Engineer: The target is a PemK/MazF family toxin from a DPANN group type II toxin-antitoxin system: MIKGEVWLVEFPFADGHEQIGTRPVIIIADTKVNICIVVPLTSNLQALRFPYTIEINPSRKNGLREISVALIFQVRAIDKKRLIKKLGKIEMNVLKEIDLMLKNLLDI

The starting binder is a nanobody, numbered sequentially along its chain: QVQLVESGGGLVRPGGSLRLSCAASGSVSSINVAGWYRQAPGKQRELVARIYGNGFIFYADSVKGRFTISRDNAKNAVYLQMNSLKPEDTAVYYCNAFFAGEDAETYWGQGTQVTVSS

The two are predicted to dock like this:
């Protein structure tokens, strides 16, 4: 897996306000162990109200079927076993937006 | 139907200023989140600034300290004050807004040209 890839992932647990089930994620980092760092996506546009979110339009390249919201503030580690299927790769300009917001969020 | 109308673009010399405006019409709800994007010839559209419902503001590194996003909720309008303009700021600037109410959706304006040239 490579940074910027969109993958379908299975989440077996809810963690606070998160949903259980299958959702797409954007790969941010491969830790070189059985863990990767991801930004989850949701189709719930109400999430745009929160800082550190951006809208992502569906495309053939990114493999999304509907307008989605990148939940950059929910960046997290997941076990690589949870990766089900590669959907595509996000557009370079969108990845740059995510990187800028991650830098700001992490104060680096 | 919601329409976003940008205005305030034009031709300006390096170091000059412009103020872009984006007004929403046809909506029964107010803007919740708004932003400005720009697209230079031959480049992909990029985020410039975004203001969220709780007042948090994000700026692209390339415009920090020079551009200021603001809004007027009573007028359902969003602004971009652009100071210390550089030739690399030349682009079509697009307003984008999210309405959280019954018609929760994002909308885009048609764009306004900003040209910074000697």
């Amino acid at each position: 897996m490579i940074k910027g890839e969109v993958w379908l992932v299975e989440f077996p647990f809810a963690d606070g306000h998160e949903q259980i089930g299958t959702r797409p994620v954007i790969i941010i980092a491969d830790t070189k162990v059985n863990i990767c760092i991801v930004v989850p996506l949701t189709s719930n546009l109400q999430a745009l109200r929160f800082p550190y979110t951006i809208e992502i339009n569906p495309s053939r390249k990114n493999g999304l079927r509907e307008i989605s919201v990148a939940l950059i503030f929910q960046v997290r580690a997941i076990d690589k076993k949870r990766l089900i299927k590669k959907l595509g790769k996000i557009e370079m300009n969108v990845l740059k937006e995510i990187d800028l917001m991650l830098k700001n969020l992490l104060d680096i | 139907q919601v329409q976003l109308v940008e205005s305030g673009g034009g031709l300006v010399r390096p170091g000059g200023s412009l103020r872009l405006s984006c007004a929403a019409s046809g909506s029964v709800s107010s803007i919740n989140v708004a932003g400005w994007y720009r697209q230079a010839p031959g480049k992909q559209r990029e985020l410039v600034a975004r203001i969220y419902g709780n007042g948090f503001i994000f700026y692209a590194d390339s415009v920090k300290g020079r551009f200021t996003i603001s809004r007027d909720n009573a007028k359902n309008a969003v602004y971009l004050q652009m100071n210390s303009l550089k030739p690399e700021d030349t682009a079509v600037y697009y307003c984008n807004a999210f309405f959280a109410g019954e018609d929760a959706e994002t909308y885009w304006g048609q764009g306004t040209q900003v040209t910074v040239s000697s």

Where does it sit?

Analyst: Every structure and binding effect here comes from computed models of the complex, not measurement. Binder CDR2 residues Y52, N54 and F56 cover the target's F50/P51/Y52 loop, while F58 rests on the helix carrying target L100, M101 and N104. CDR3 reaches target L45, Q46 and L48, and the framework meets target N93 and E97.

Engineer: With that as the parent sequence, what does Y52I/N54D do?

Analyst: It is predicted to be severely damaging. In the parent, binder Y52 lies against target F50 and P51 and hydrogen-bonds to the T53 backbone, while binder N54 also touches P51. The mutant has no reliable placement, so its contacts are unknown.

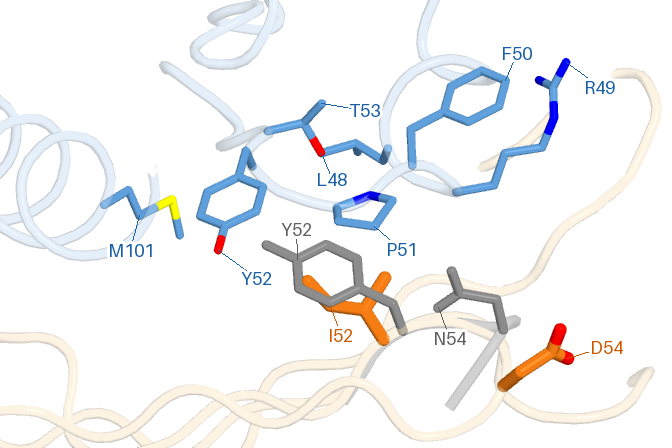
Y52I/N54D near target F50, P51 and T53, with old side chains gray, new ones orange and target residues blue. Dashes in these pictures mark polar contacts in a single prediction; the description keeps to bonds found in a majority of the models.

Engineer: And N54D/F56L/A100D?

Analyst: Also very damaging, with no convincing model of the complex. It removes the ring covering target P51 and Y52 and adds negative charges, including one in CDR3 beside target Q46. Any of these could contribute.

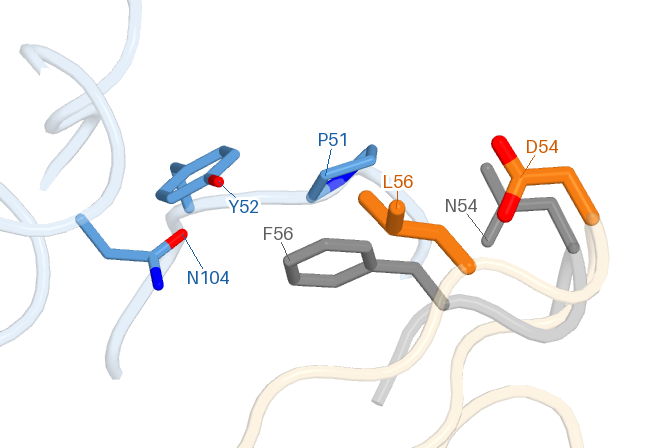
F56L and N54D beside target P51, Y52 and N104.

Engineer: What about F56V alone?

Analyst: That is predicted to be damaging. Valine still touches target P51 but no longer reaches target Y52, plausibly because it is shorter. A framework hydrogen bond to target N93 and a salt bridge to target K103 also disappear.

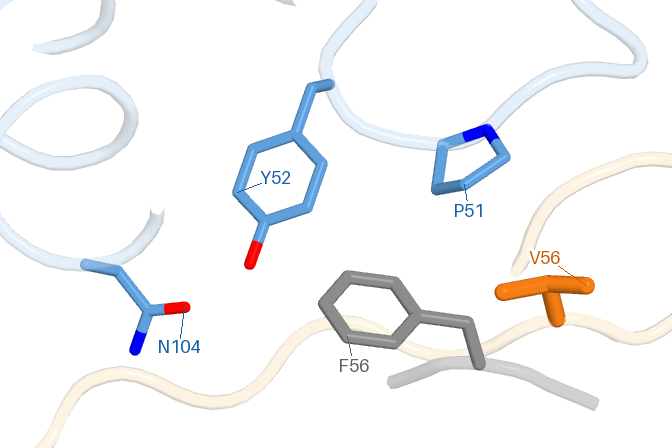
F56V beside target P51, Y52 and N104.

Engineer: How does Y52R/N54D/F58M fare?

Analyst: The prediction is strongly damaging, and the binder's position becomes uncertain. Rings leave both the target loop and the helix while charges enter CDR2, so no single swap can be blamed.

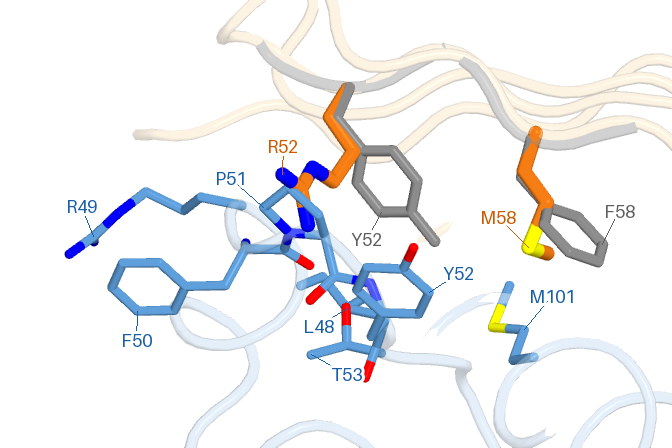
Y52R and F58M, overlaid on the parent pose, near target P51, T53 and M101.

Engineer: Y52L by itself?

Analyst: This single swap is predicted to be severely damaging, leaving no dependable pose. Leucine is hydrophobic but lacks tyrosine's flat ring and hydroxyl, which suggests the target loop needs more than a greasy side chain.

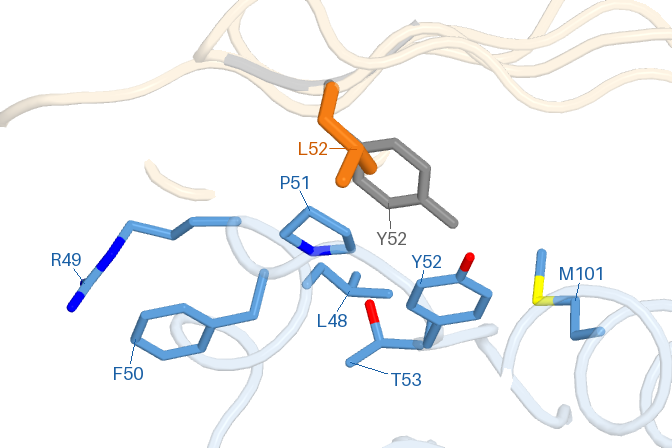
Y52L, overlaid on the parent pose, near target F50, P51 and T53.

Engineer: What happens with Y52K/F58N?

Analyst: It comes out as highly damaging, without a trustworthy complex. Charged lysine and small, polar asparagine are probably poor replacements for rings lying on target P51 and on target L100 and M101.

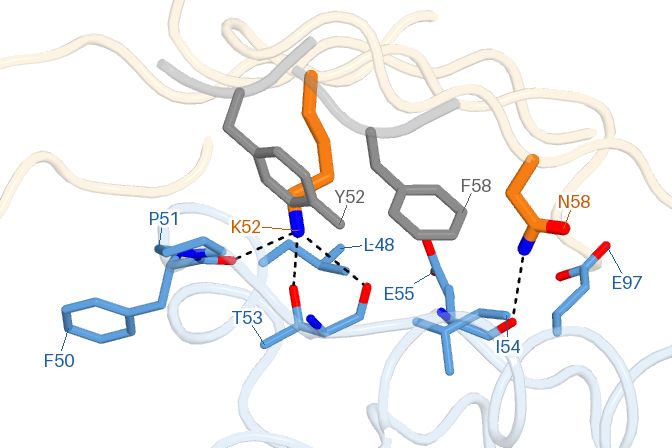
Y52K/F58N near target F50, P51, T53 and E97.

Engineer: And N32D/Y52L/F58Y?

Analyst: Severely damaging in the prediction, again with no settled pose. Y52L does that alone, so this says little about tyrosine at binder 58 or aspartate in CDR1, where N32 grazes target R49.

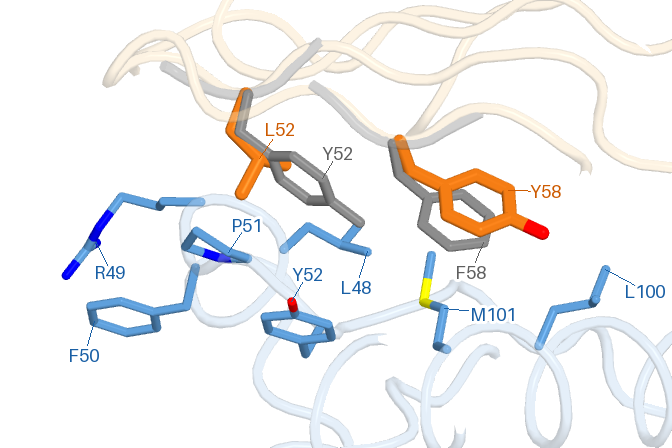
Y52L and F58Y, overlaid on the parent pose, near target P51, L100 and M101.

Engineer: What does F56H/F98Q/A100L do?

Analyst: This mutant is predicted to be damaging. Histidine keeps the contacts with target P51 and Y52, and leucine only brushes target Q46. Glutamine gives up most of F98's packing on target L45, Q46 and L48, a plausible cause. Binder A104 gains contact with L45, but the salt bridge to target K103 goes.

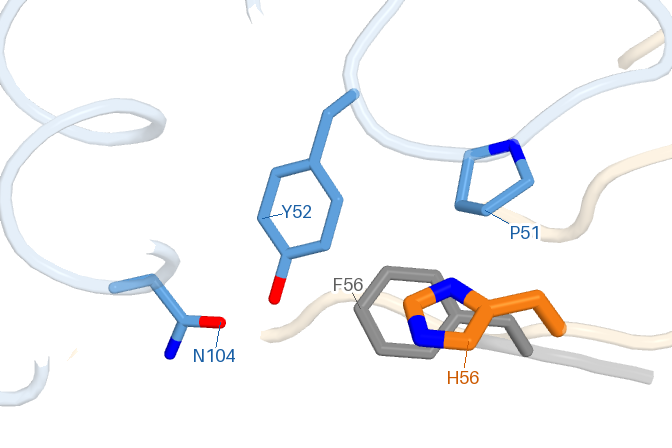
F56H beside target P51, Y52 and N104.

Engineer: How about F58S?

Analyst: A heavily damaging swap, by prediction, and the binder cannot be placed reliably. Serine is probably too small and polar to cover target L100 and M101 as phenylalanine does.

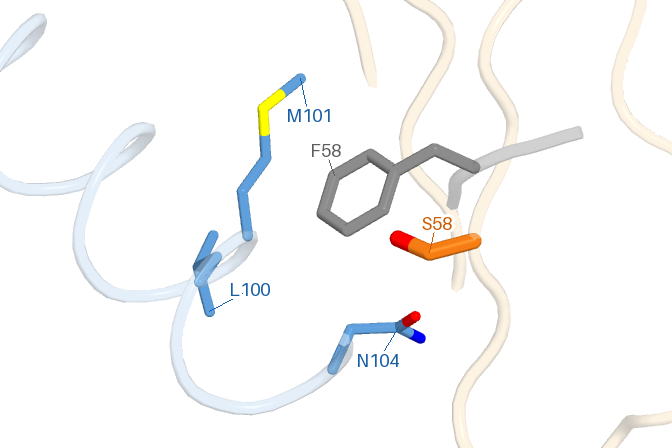
F58S beside target L100, M101 and N104.

Engineer: And N32Q/V33E/G53K?

Analyst: It is predicted to be very damaging, with no credible pose. These CDR1 and CDR2 positions only skim target L48 or R49 in the parent. Larger side chains might crowd the site, but those light contacts don't establish why.

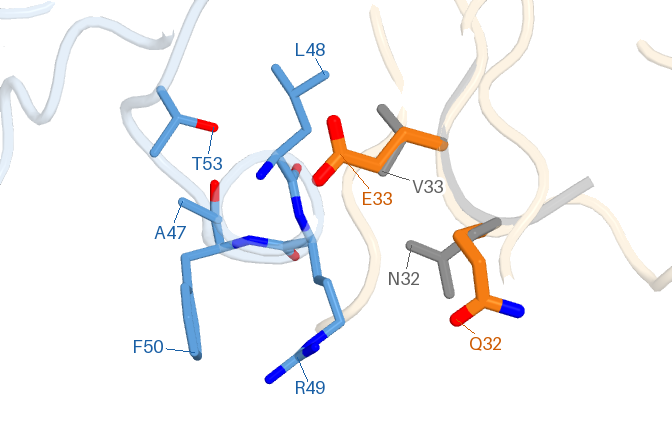
V33E and N32Q, overlaid on the parent pose, near target L48 and R49.

Engineer: What comes of G53P/F56Y?

Analyst: The pair is predicted to be damaging. The new tyrosine adds hydrogen bonds to target Y52 and N104, yet binder Y52 loses its bond to the target T53 backbone. Rigid proline next door may distort CDR2, though the swaps aren't separated.

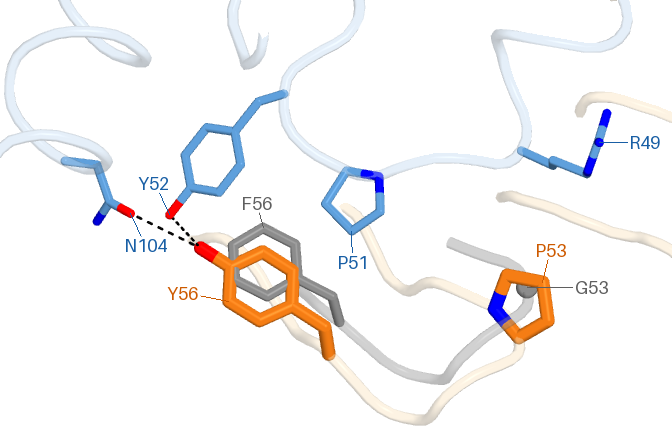
G53P/F56Y near target R49, P51, Y52 and N104.

Engineer: A100L on its own?

Analyst: It is predicted to be tolerated, essentially neutral, so the parent sequence stays. Where alanine grazes target Q46, leucine packs against target L45. Framework contacts shift around target N93, K96 and E97, with gains and losses that may cancel.

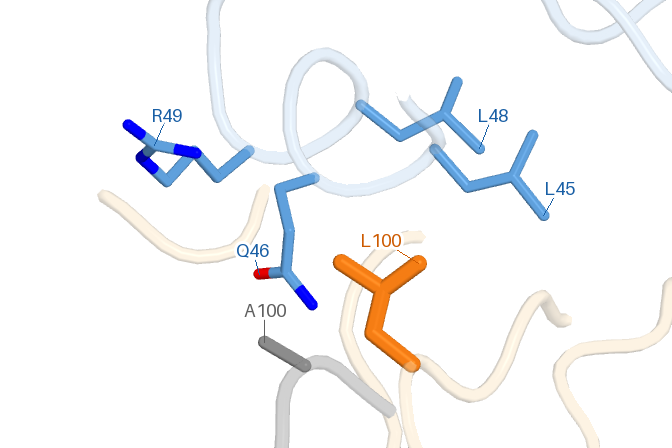
A100L near target L45, Q46 and L48.

Engineer: And F58M alone?

Analyst: That is predicted to be advantageous, and the mutant becomes the parent sequence. Methionine retains the contacts with target L100, M101 and N104 and adds target Y52, while binder Y37 gains packing and a hydrogen bond with target E97. A flexible hydrophobic chain may fit between helix and loop better than a rigid ring.

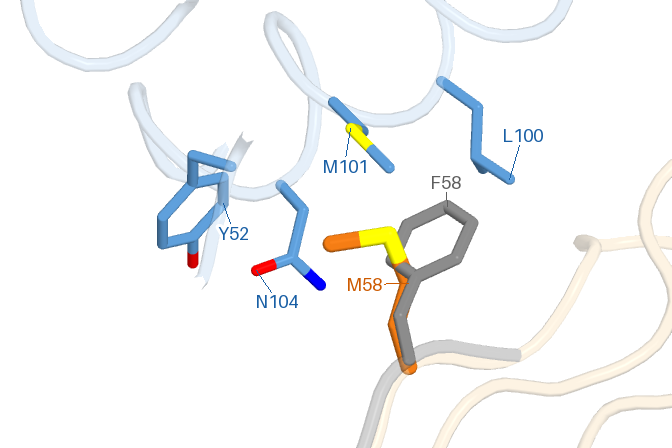
F58M among target Y52, L100, M101 and N104.

Engineer: From there, what about N32D/G101V/A104L?

Analyst: Strongly damaging, the prediction says, with no reliable arrangement. In the parent, binder N32 lies against target R49, the G101 backbone hydrogen-bonds to target Q46, and A104 skims target L45. Extra bulk may disrupt that stretch of CDR3, though aspartate could also matter.

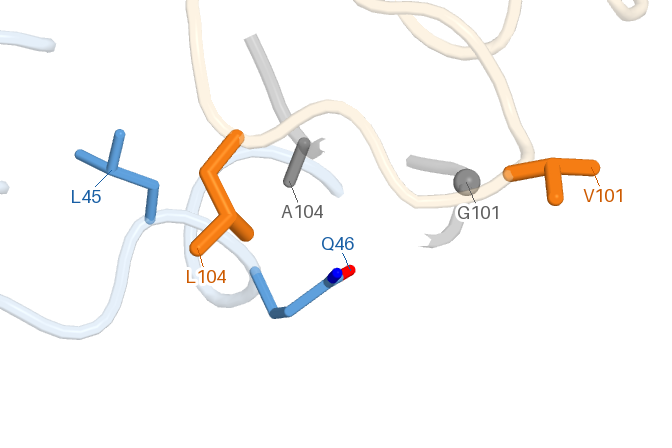
A104L and G101V, overlaid on the parent pose, beside target L45 and Q46.

Engineer: How does N32L/A104G fare?

Analyst: It is predicted to be advantageous, and both swaps join the parent sequence. Binder residue 32 moves from target R49 to Q46 and L48, which may suit leucine's nonpolar chain, while glycine stays peripheral. Binder R50 gains contact with target I54, although hydrogen bonds to target N93 vanish. Neither swap can be credited separately.

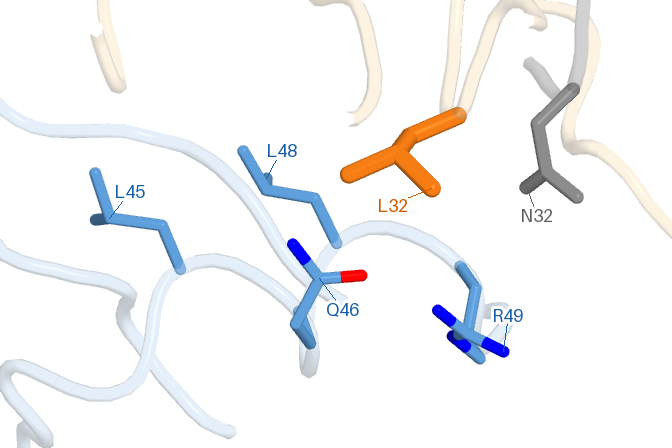
N32L near target Q46, L48 and R49.

Engineer: And V28I/F56V?

Analyst: The predicted effect is damaging. Binder position 28, in CDR1, has no stable target contact either way. Valine again loses target Y52, and binder L32 loses its packing, despite a new hydrogen bond from binder Y52 to the target loop's backbone.

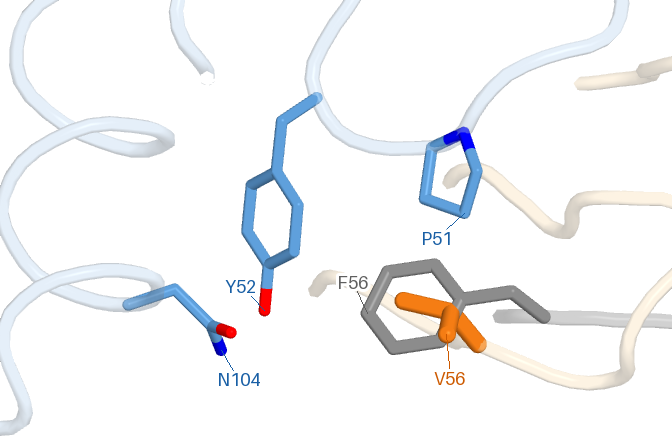
F56V near target P51, Y52 and N104.

Engineer: What about V33Q/F56V/A100G?

Analyst: This mutant is predicted to be advantageous and becomes the parent sequence. In CDR1, glutamine replaces packing on target L48 with hydrogen bonds to its backbone and to target T53. V56 now touches target Y52 but not P51, and G100 makes no steady contact. Hydrogen bonds form to target N93, N104 and E55, while binder L32 leaves target Q46 and L48 and binder R50 loses its bond to T53. Since F56V hurts elsewhere, Q33 is a plausible contributor, but nothing isolates it.

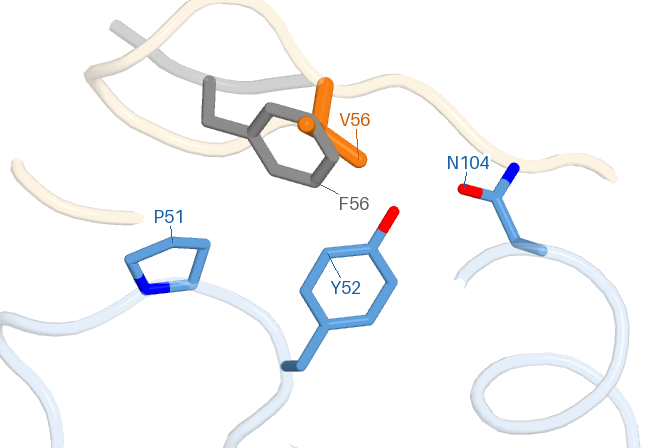
F56V alongside target P51, Y52 and N104.

Engineer: And Y52D/N54F/T106N?

Analyst: It is predicted to be severely damaging, with no dependable pose. It alters both the packing on target P51 and the CDR3 threonine that hydrogen-bonds to target E55. Losing binder Y52 is the likeliest cause, given Y52L.

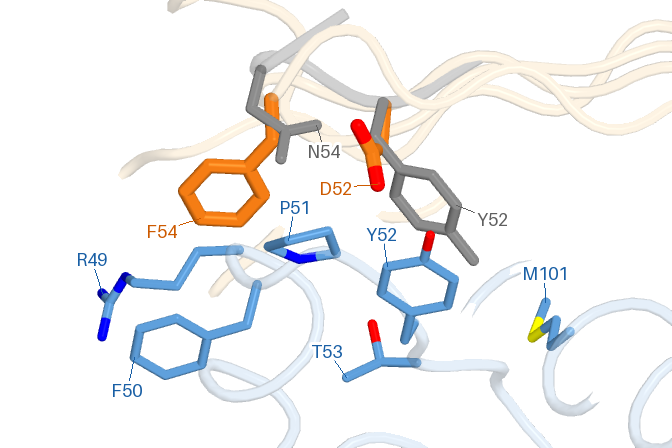
Y52D and N54F, overlaid on the parent pose, near target P51, Y52 and T53.

Engineer: Which design is best overall?

Analyst: N32L/V33Q/F56V/F58M/A100G/A104G, whose interface is confidently modelled and predicted to be far better than the starting one: QVQLVESGGGLVRPGGSLRLSCAASGSVSSILQAGWYRQAPGKQRELVARIYGNGVIMYADSVKGRFTISRDNAKNAVYLQMNSLKPEDTAVYYCNAFFGGEDGETYWGQGTQVTVSS

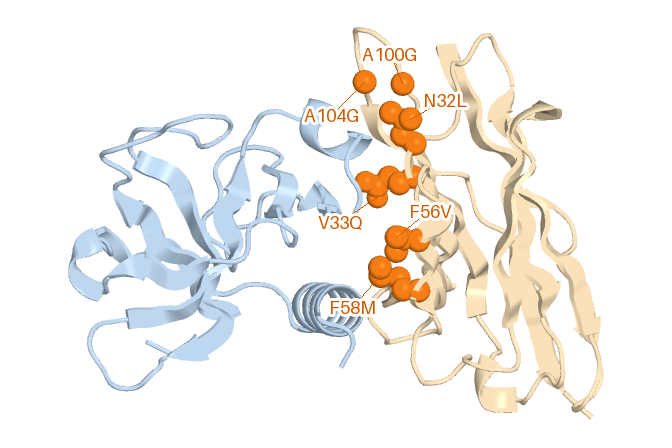
The final complex, with the target pale blue, the binder pale orange and side chains that differ from the start as orange spheres.

Engineer: So what does this target want from a binder?

Analyst: The predictions favor tyrosine at binder 52, lying on target P51 and hydrogen-bonding to the T53 backbone. At 58 they favor a sizeable hydrophobic residue against target L100 and M101, with methionine ahead of phenylalanine. Leucine at 32, a hydrogen-bonding glutamine at 33 and glycines at 100 and 104 are supported only in combination. F98 seems worth keeping against target L48, while valine at 56 depends on its companions.

They argue against replacing binder Y52 or putting a small polar residue at 58. Less certainly, because these changes never come alone, they disfavor replacing binder G53 or G101 and adding acidic residues around the interface.